The most distinctive residue of this site is a leucine on one of the target's strands, where three side chains from two binder loops meet. The target is an ACT domain-containing protein from Campylobacterales, possibly just one domain of it, and the binder is a nanobody. All the structures and binding outcomes here come from computation, and none has been measured.

Target sequence: PKGRMILFKNTDVPGVIGDVGQILARHHVNIADFRLGRDKSGLALAVIIVDNDVSDIVLRELDALEASIFVKYVIL

Starting nanobody: DVQLVESGGGLVQAGGSLRVSCAASGRIPRNYVVGWFRQAPGKEREFVAAILWFNGKAYYADSVKGRFTISRDSAKNTVYLQMNSLKPEDTAVYYCAAFRLSEDYTVSSESSYSYWGQGTQVTVSS

Predicted starting complex, target first:
């Protein structure tokens, strides 16, 4: 990819993935692939491959989630 | 922002136990860490223990491991430090502190912590 991915470090609490989906859907961002892994402290990293460009407002909404540790947007 | 108030300090004989508490002014967000530091007279403030709010995972300084237990009550937004087998060298002002998790965090580093309580004195007599 290819090419556009969101890196979302989070506390992996119930509902967090649903919140991500709702934010992306509201901004018409299509998810191509979604992978979630955990580290030894119990924190989760979501790697979300998207088909559309992601605006700063989307990134800010994701980072505003209580579960958020950080959000990064990477184009490869 | 988080306001922290410690309580429960006092005088205790060596070998005894004491529990100190840290009450937050409101709900502690899940992406926060709450910890305890202590400062003895003439010494630098040192890490004692910390707890990740969302899952309760605890961390301890080597000097207190096995004697101190950190725990939390999410409903009361309160963190406890149960101190057992106290020694005179545990005498210090104990500070509650908190910070929001970030990409590069270290629970034992004083510089990670953004919010600090006023401290509570614990004195262990020989």
């Amino acid at each position: 990819p290819k090419g556009r991915m969101i890196l979302f470090k989070n506390t992996d609490v119930p509902g967090v993935i649903g919140d991500v989906g709702q934010i992306l859907a509201r901004h018409h961002v299509n998810i191509a692939d979604f992978r979630l892994g955990r580290d030894k402290s119990g924190l989760a990293l979501a790697v979300i491959i998207v088909d559309n460009d992601v605006s700063d407002i989307v990134l800010r909404e994701l980072d505003a989630l209580e579960a958020s540790i950080f959000v990064k947007y990477v184009i490869l | 922002d988080v306001q922290l108030v410690e309580s429960g300090g006092g005088l205790v004989q060596a070998g005894g136990s004491l529990r100190v508490s840290c009450a937050a002014s409101g709900r502690i967000p899940r992406n926060y860490v709450v910890g305890w530091f202590r400062q003895a007279p003439g010494k630098e403030r040192e890490f004692v223990a910390a707890i990740l709010w969302f899952n309760g995972k605890a961390y301890y300084a080597d000097s207190v491991k096995g004697r101190f237990t950190i725990s939390r009550d999410s409903a009361k937004n309160t963190v406890y430090l149960q101190m057992n087998s106290l020694k005179p060298e545990d005498t210090a002002v104990y500070y509650c502190a908190a910070f929001r998790l970030s990409e590069d965090y270290t629970v034992s580093s004083e510089s990670s912590y953004s919010y600090w309580g006023q401290g509570t004195q614990v004195t262990v007599s020989s």

Numbering runs sequentially along each chain, without an antibody scheme. That leucine is target L43. The binder's CDR1 lies by target V13 and E66, CDR2 follows K40 to L43, and CDR3 reaches D63 and I69 to K72. Each mutant is built on the reference, the best design so far, and compared with it.

## Mutant 1: R27->N, L101->P, S102->F

Binder R27 in CDR1 forms a salt bridge with target E66. In CDR3, L101 packs against target L43 and I69, while S102 grazes I69. The predicted effect is strongly unfavorable for binding.

No reliable pose emerges. Losing a charge pair, constraining the backbone with proline and adding a bulky ring could each contribute.

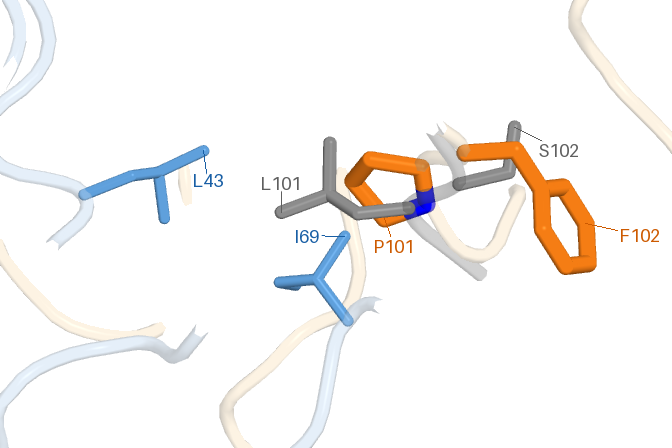
Binder L101->P and S102->F beside target L43 and I69, with old side chains gray, new ones orange and target residues blue. The close-ups each come from a single predicted structure, whose polar contacts are dashed; the text counts only contacts that most of the models share.

## Mutant 2: F54->L

Binder F54 in CDR2 rests against target T11, G42 and L43. With leucine there, predicted binding suffers badly.

The mutant cannot be placed with confidence. Leucine is still hydrophobic, so the ring's size and shape probably matter: glycine has no side chain, and a flat ring can lie close against it.

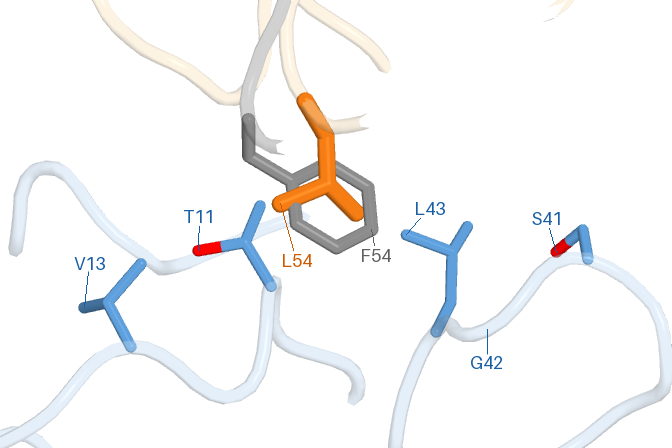
Binder F54->L with target T11, V13, S41, G42 and L43.

## Mutant 3: E103->F

Binder E103 in CDR3 lies against target F70 and pairs with target K72. With this edit, the binder likely ranks far below the reference.

There is no dependable complex to inspect. A ring might seem a good partner for F70, but it cannot form the salt bridge to K72, which is the likely cost.

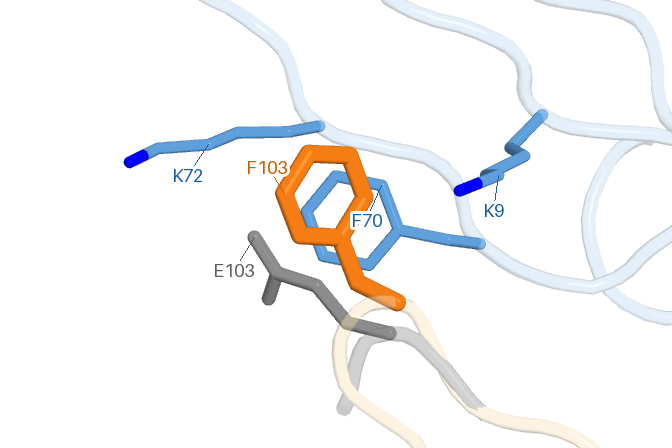
Binder E103->F with target K9, F70 and K72.

## Mutant 4: P29->W, R30->Q, R100->N

Binder P29 contacts target E66, and R30 touches V13 while its backbone hydrogen-bonds to E66. Binder R100 forms a salt bridge with D63 and bonds to the S68 backbone. After these edits, the modelled interface is plausibly much less stable.

Its geometry is uncertain. Tryptophan may crowd CDR1, and asparagine lacks the reach and charge of R100, but the effects cannot be separated.

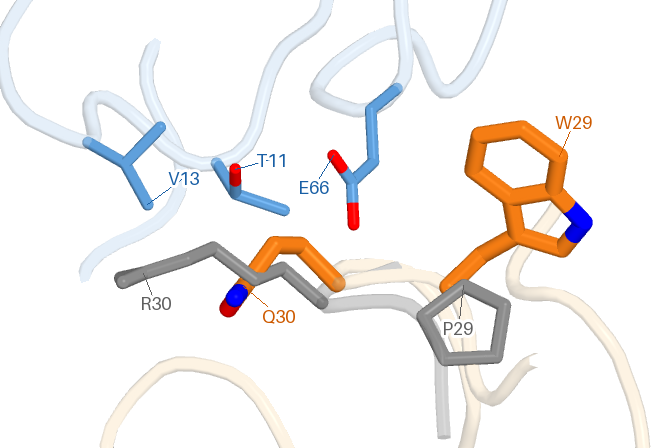
Binder R30->Q and P29->W near target T11, V13 and E66.

## Mutant 5: P29->R, K57->N, L101->Y

Binder P29 sits on target E66, and L101 on L43 and I69. In CDR2, K57 bonds to the target's K40 backbone and leans on S41. This mutant is expected to bind much less avidly.

No convincing pose appears. All three loops change at once, so whatever arginine might gain near acidic E66 is impossible to see.

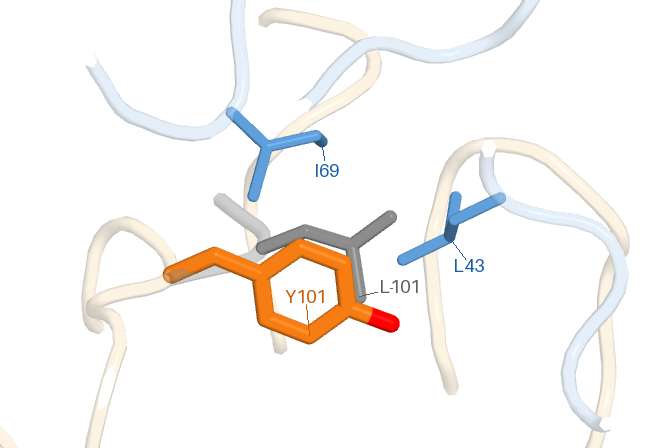
Binder L101->Y beside target L43 and I69.

## Mutant 6: R30->M, F54->V, Y59->L

Binder R30 contacts target V13 and E66, F54 covers T11, G42 and L43, and Y59 in CDR2 just brushes S41. Predicted affinity is compromised.

The placement is unreliable. Losing the F54 ring is a reasonable suspect given mutant 2, though either companion edit may contribute.

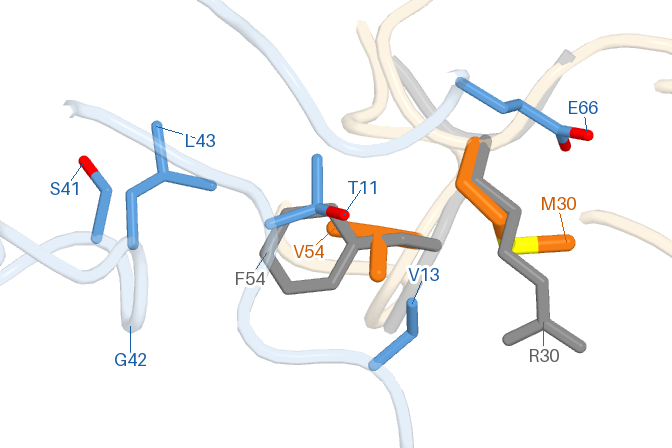
Binder F54->V and R30->M with target T11, V13, S41, G42, L43 and E66.

## Mutant 7: L52->E, L101->I, S102->T

Binder L52 in CDR2 makes only glancing contact with target S41. L101 lies against target L43 and I69, and S102 skims I69. The computed effect on binding is unfavorable.

No trustworthy pose results. The CDR3 edits look conservative, but they put two beta-branched residues side by side, which may alter the loop. The new charge at 52 is another candidate.

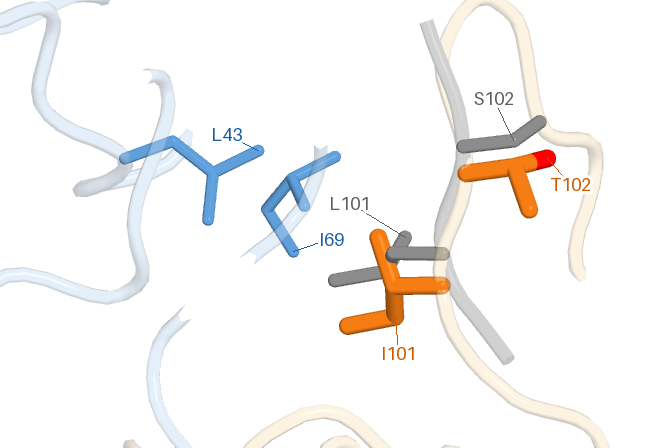
Binder L101->I and S102->T next to target L43 and I69.

## Mutant 8: P29->V

Binder P29 nestles against target E66. With valine in its place, predicted binding suffers.

The binder has no well-defined position on the target. Valine is similar in size and also nonpolar, which suggests that proline's real contribution is holding CDR1 in shape.

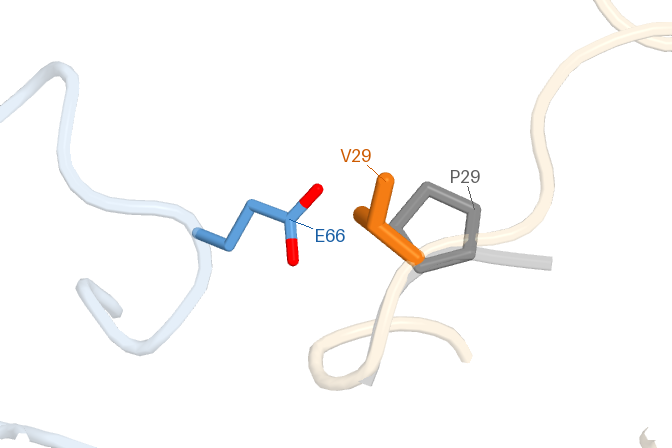
Binder P29->V beside target E66.

## Mutant 9: R30->S

Binder R30 lies along target V13 and bonds to E66 through its backbone. With serine, the binder likely ranks above the reference.

S30 hydrogen-bonds to target T11, and elsewhere binder Y59 gains a hydrogen bond to S41. A short hydroxyl side chain seems to suit this spot better than a long, flexible one. This mutant becomes the reference.

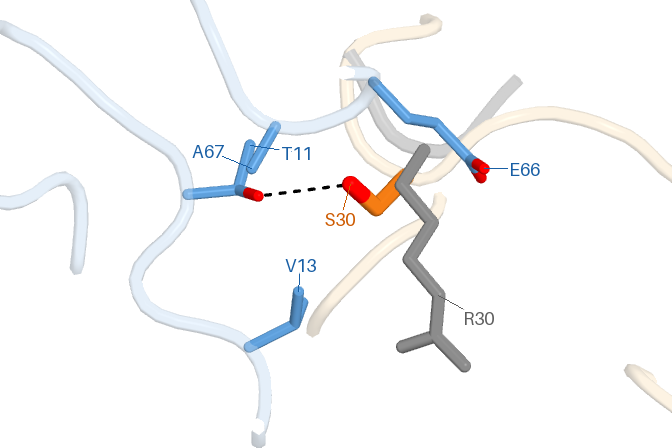
Binder R30->S with target T11, V13, E66 and A67.

## Mutant 10: L52->N

Binder L52 is only just in contact with target S41. After this edit, the modelled interface is plausibly less stable.

N52 finds no lasting partner. Binder K57 and Y59 lose their contacts with S41, and Y105 loses target L43. The R100 salt bridge to D63, which has lapsed in the reference, returns without making up the difference. Position 52 may support its neighbors more than its own faint contact suggests.

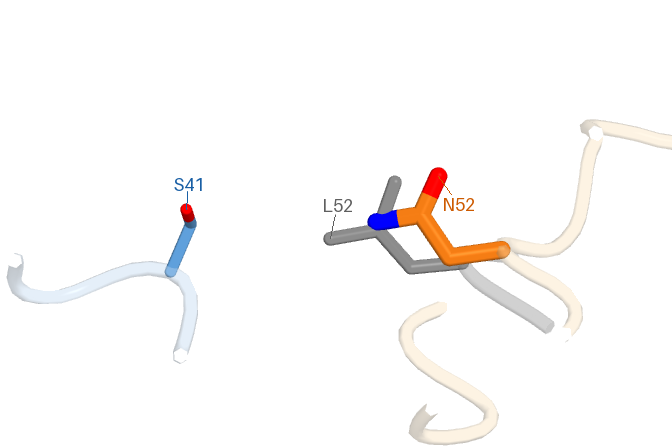
Binder L52->N near target S41.

## Mutant 11: S30->M, Y59->W, L101->V

Binder S30 and Y59 hydrogen-bond to target T11 and S41 respectively, and L101 contacts L43 and I69. The mutant is predicted to bind far less avidly.

It yields no credible pose. Both bonding hydroxyls disappear and the side chain at 101 shortens, so there are several possible causes.

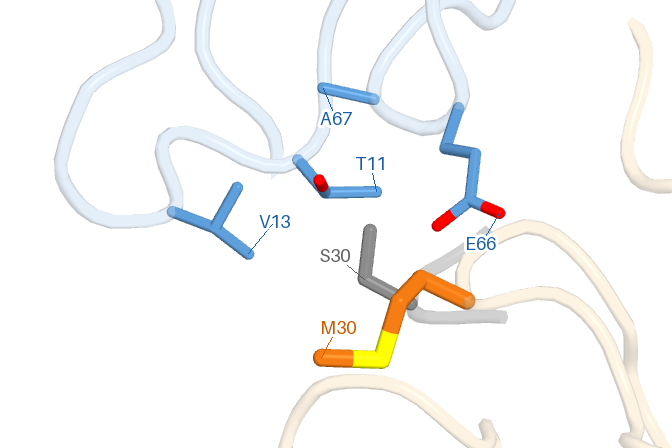
Binder S30->M with target T11, V13, E66 and A67.

## Mutant 12: L52->Y, S102->N, T106->N

Binder L52 grazes target S41, S102 grazes I69, and T106 in CDR3 has no persistent target contact. Predicted affinity is improved.

Y52 both packs against S41 and hydrogen-bonds to it, while N102 still only brushes I69 and N106 stays clear. Tyrosine offers the most visible explanation, but it is not tested alone. All three edits enter the reference.

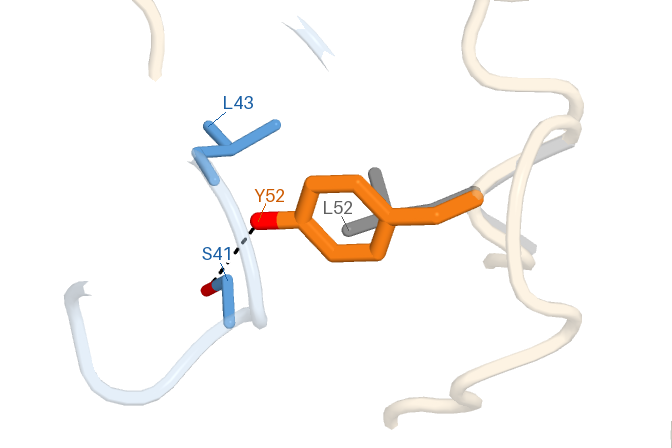
Binder L52->Y with target S41 and L43.

## Mutant 13: Y52->L, K57->Y, E103->D

Binder Y52 bonds to and rests on target S41, which K57 also touches. E103 contacts F70 and pairs with K72. The computed effect is roughly neutral for binding.

L52 packs against S41 and L43, Y57 covers K40 and S41, and D103 keeps both of glutamate's contacts. The shorter acid appears to be tolerated, and added packing may offset the lost hydrogen bond. The reference stays unchanged.

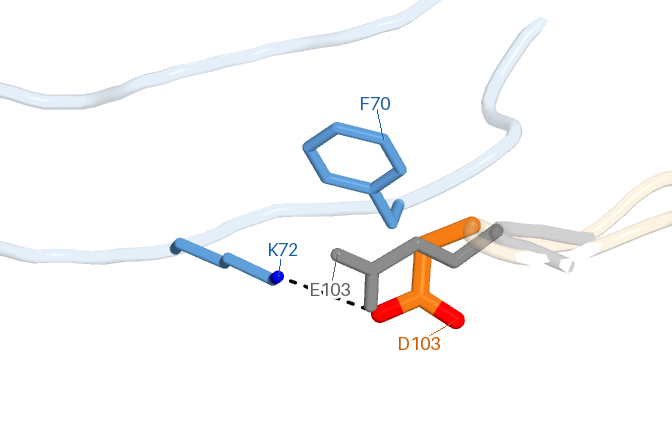
Binder E103->D with target F70 and K72.

## Mutant 14: P29->G, Y52->W, L101->Y

Binder P29 touches target E66, Y52 engages S41, and L101 sits against L43 and I69. With these edits, predicted binding suffers severely.

No pose can be trusted. Glycine may loosen CDR1, as mutant 8 would suggest, and either larger ring may be hard to accommodate.

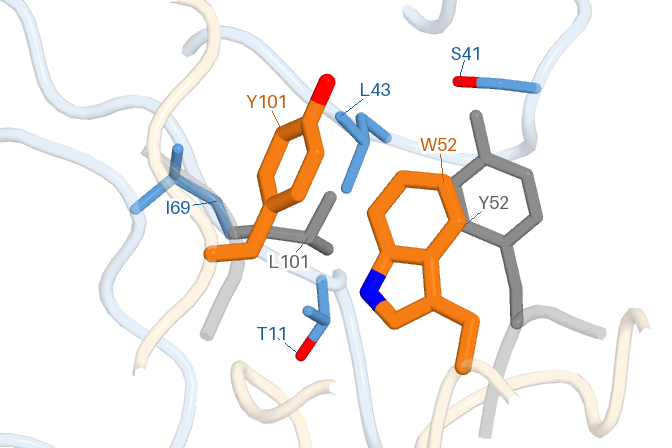
Binder L101->Y and Y52->W with target T11, S41, L43 and I69.

## Mutant 15: S30->Q, N31->D, F54->H

Binder S30 bonds to target T11 and, through its backbone, to E66. N31 bonds to the backbone of E66 and S68, while F54 spans T11, V13, G42 and L43. The binder likely ranks far below the reference.

The bound arrangement is unresolved. Aspartate loses asparagine's hydrogen-bond donor and brings negative charge near E66, histidine is smaller and more polar than phenylalanine, and glutamine may be too long. Any of these could matter.

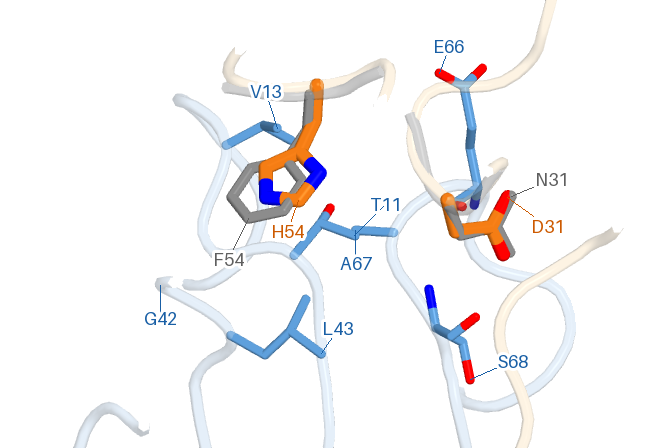
Binder F54->H and N31->D, laid onto the earlier design's pose, with target T11, V13, G42, L43, E66, A67 and S68.

## Mutant 16: K57->F, A58->P, Y105->F

Binder K57 leans on target S41, its neighbor A58 has no steady contact, and Y105 in CDR3 packs against L43. After these edits, the modelled interface is plausibly more stable.

F57 and F105 keep those same partners, and P58 stays off the target. Binder Y52 gains contact with L43 as L101 loses it. These small shifts do not clearly explain the gain, though removing a positive charge near target K40 or stiffening CDR2 might help. All three edits are carried forward.

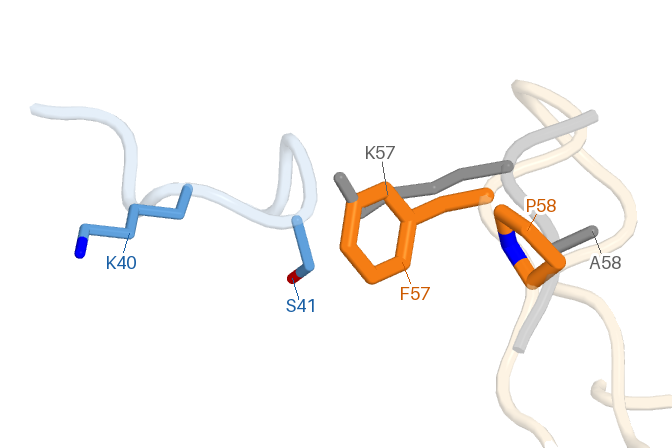
Binder K57->F and A58->P near target K40 and S41.

## Mutant 17: Y59->L

In the current reference, binder Y59 makes only a faint contact with target S41. With leucine, the binder is expected to bind less avidly.

L59 has no consistent target contact. So small a loss hardly explains the result, and the tyrosine may also support CDR2. The edit is not kept.

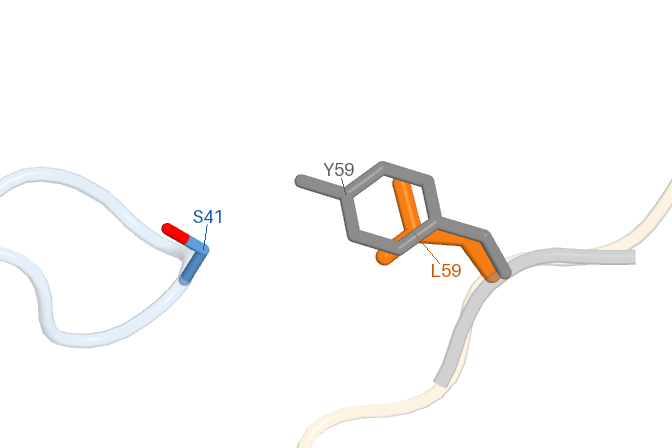
Binder Y59->L near target S41.

## What this target wants

The best design overall is mutant 16, which carries R30->S, L52->Y, K57->F, A58->P, S102->N, Y105->F and T106->N. It is predicted to bind far better than the starting nanobody, although confidence in its interface is only moderate.

Final sequence: DVQLVESGGGLVQAGGSLRVSCAASGRIPSNYVVGWFRQAPGKEREFVAAIYWFNGFPYYADSVKGRFTISRDSAKNTVYLQMNSLKPEDTAVYYCAAFRLNEDFNVSSESSYSYWGQGTQVTVSS

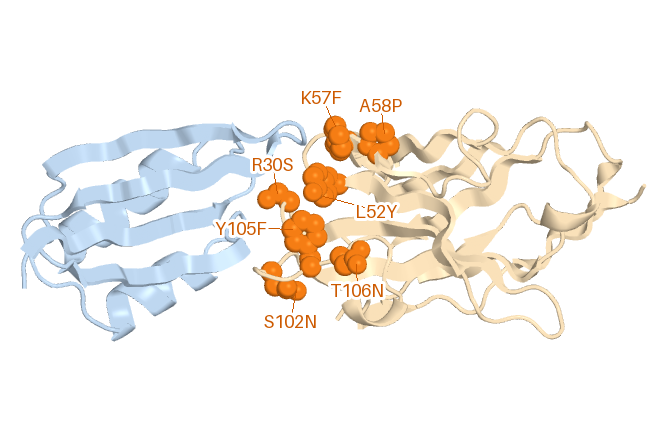
The whole final complex, with the target pale blue, the binder pale orange and side chains that differ from the start as orange spheres.

Around target S41 to L43, the predictions favor aromatic packing. Binder F54 has the clearest support, covering T11, V13, G42 and L43. Y52, F57 and F105 surround the same stretch, though each arrives with other edits. Y59 is preferred to leucine, and N55, never varied, bonds to the S41 backbone.

In CDR1, they favor a rigid proline at 29 against target E66 and a small serine at 30 for T11, with N31 retained to bond to the backbone of E66 and S68. In CDR3, they favor an acid at 103 facing target K72. Binder L101 on I69 and R100 on the backbone of D63 and S68 complete the interface. Every replacement at 31, 100 or 101 fares worse, but always alongside other edits, so keeping those residues is a cautious choice.

The predictions argue against trading the F54 ring for a smaller aliphatic side chain, removing proline 29, replacing the acid at 103 with a hydrophobic ring, or putting asparagine at 52. They also warn against treating a faint contact as a free position, since single edits at both 52 and 59 lower predicted binding.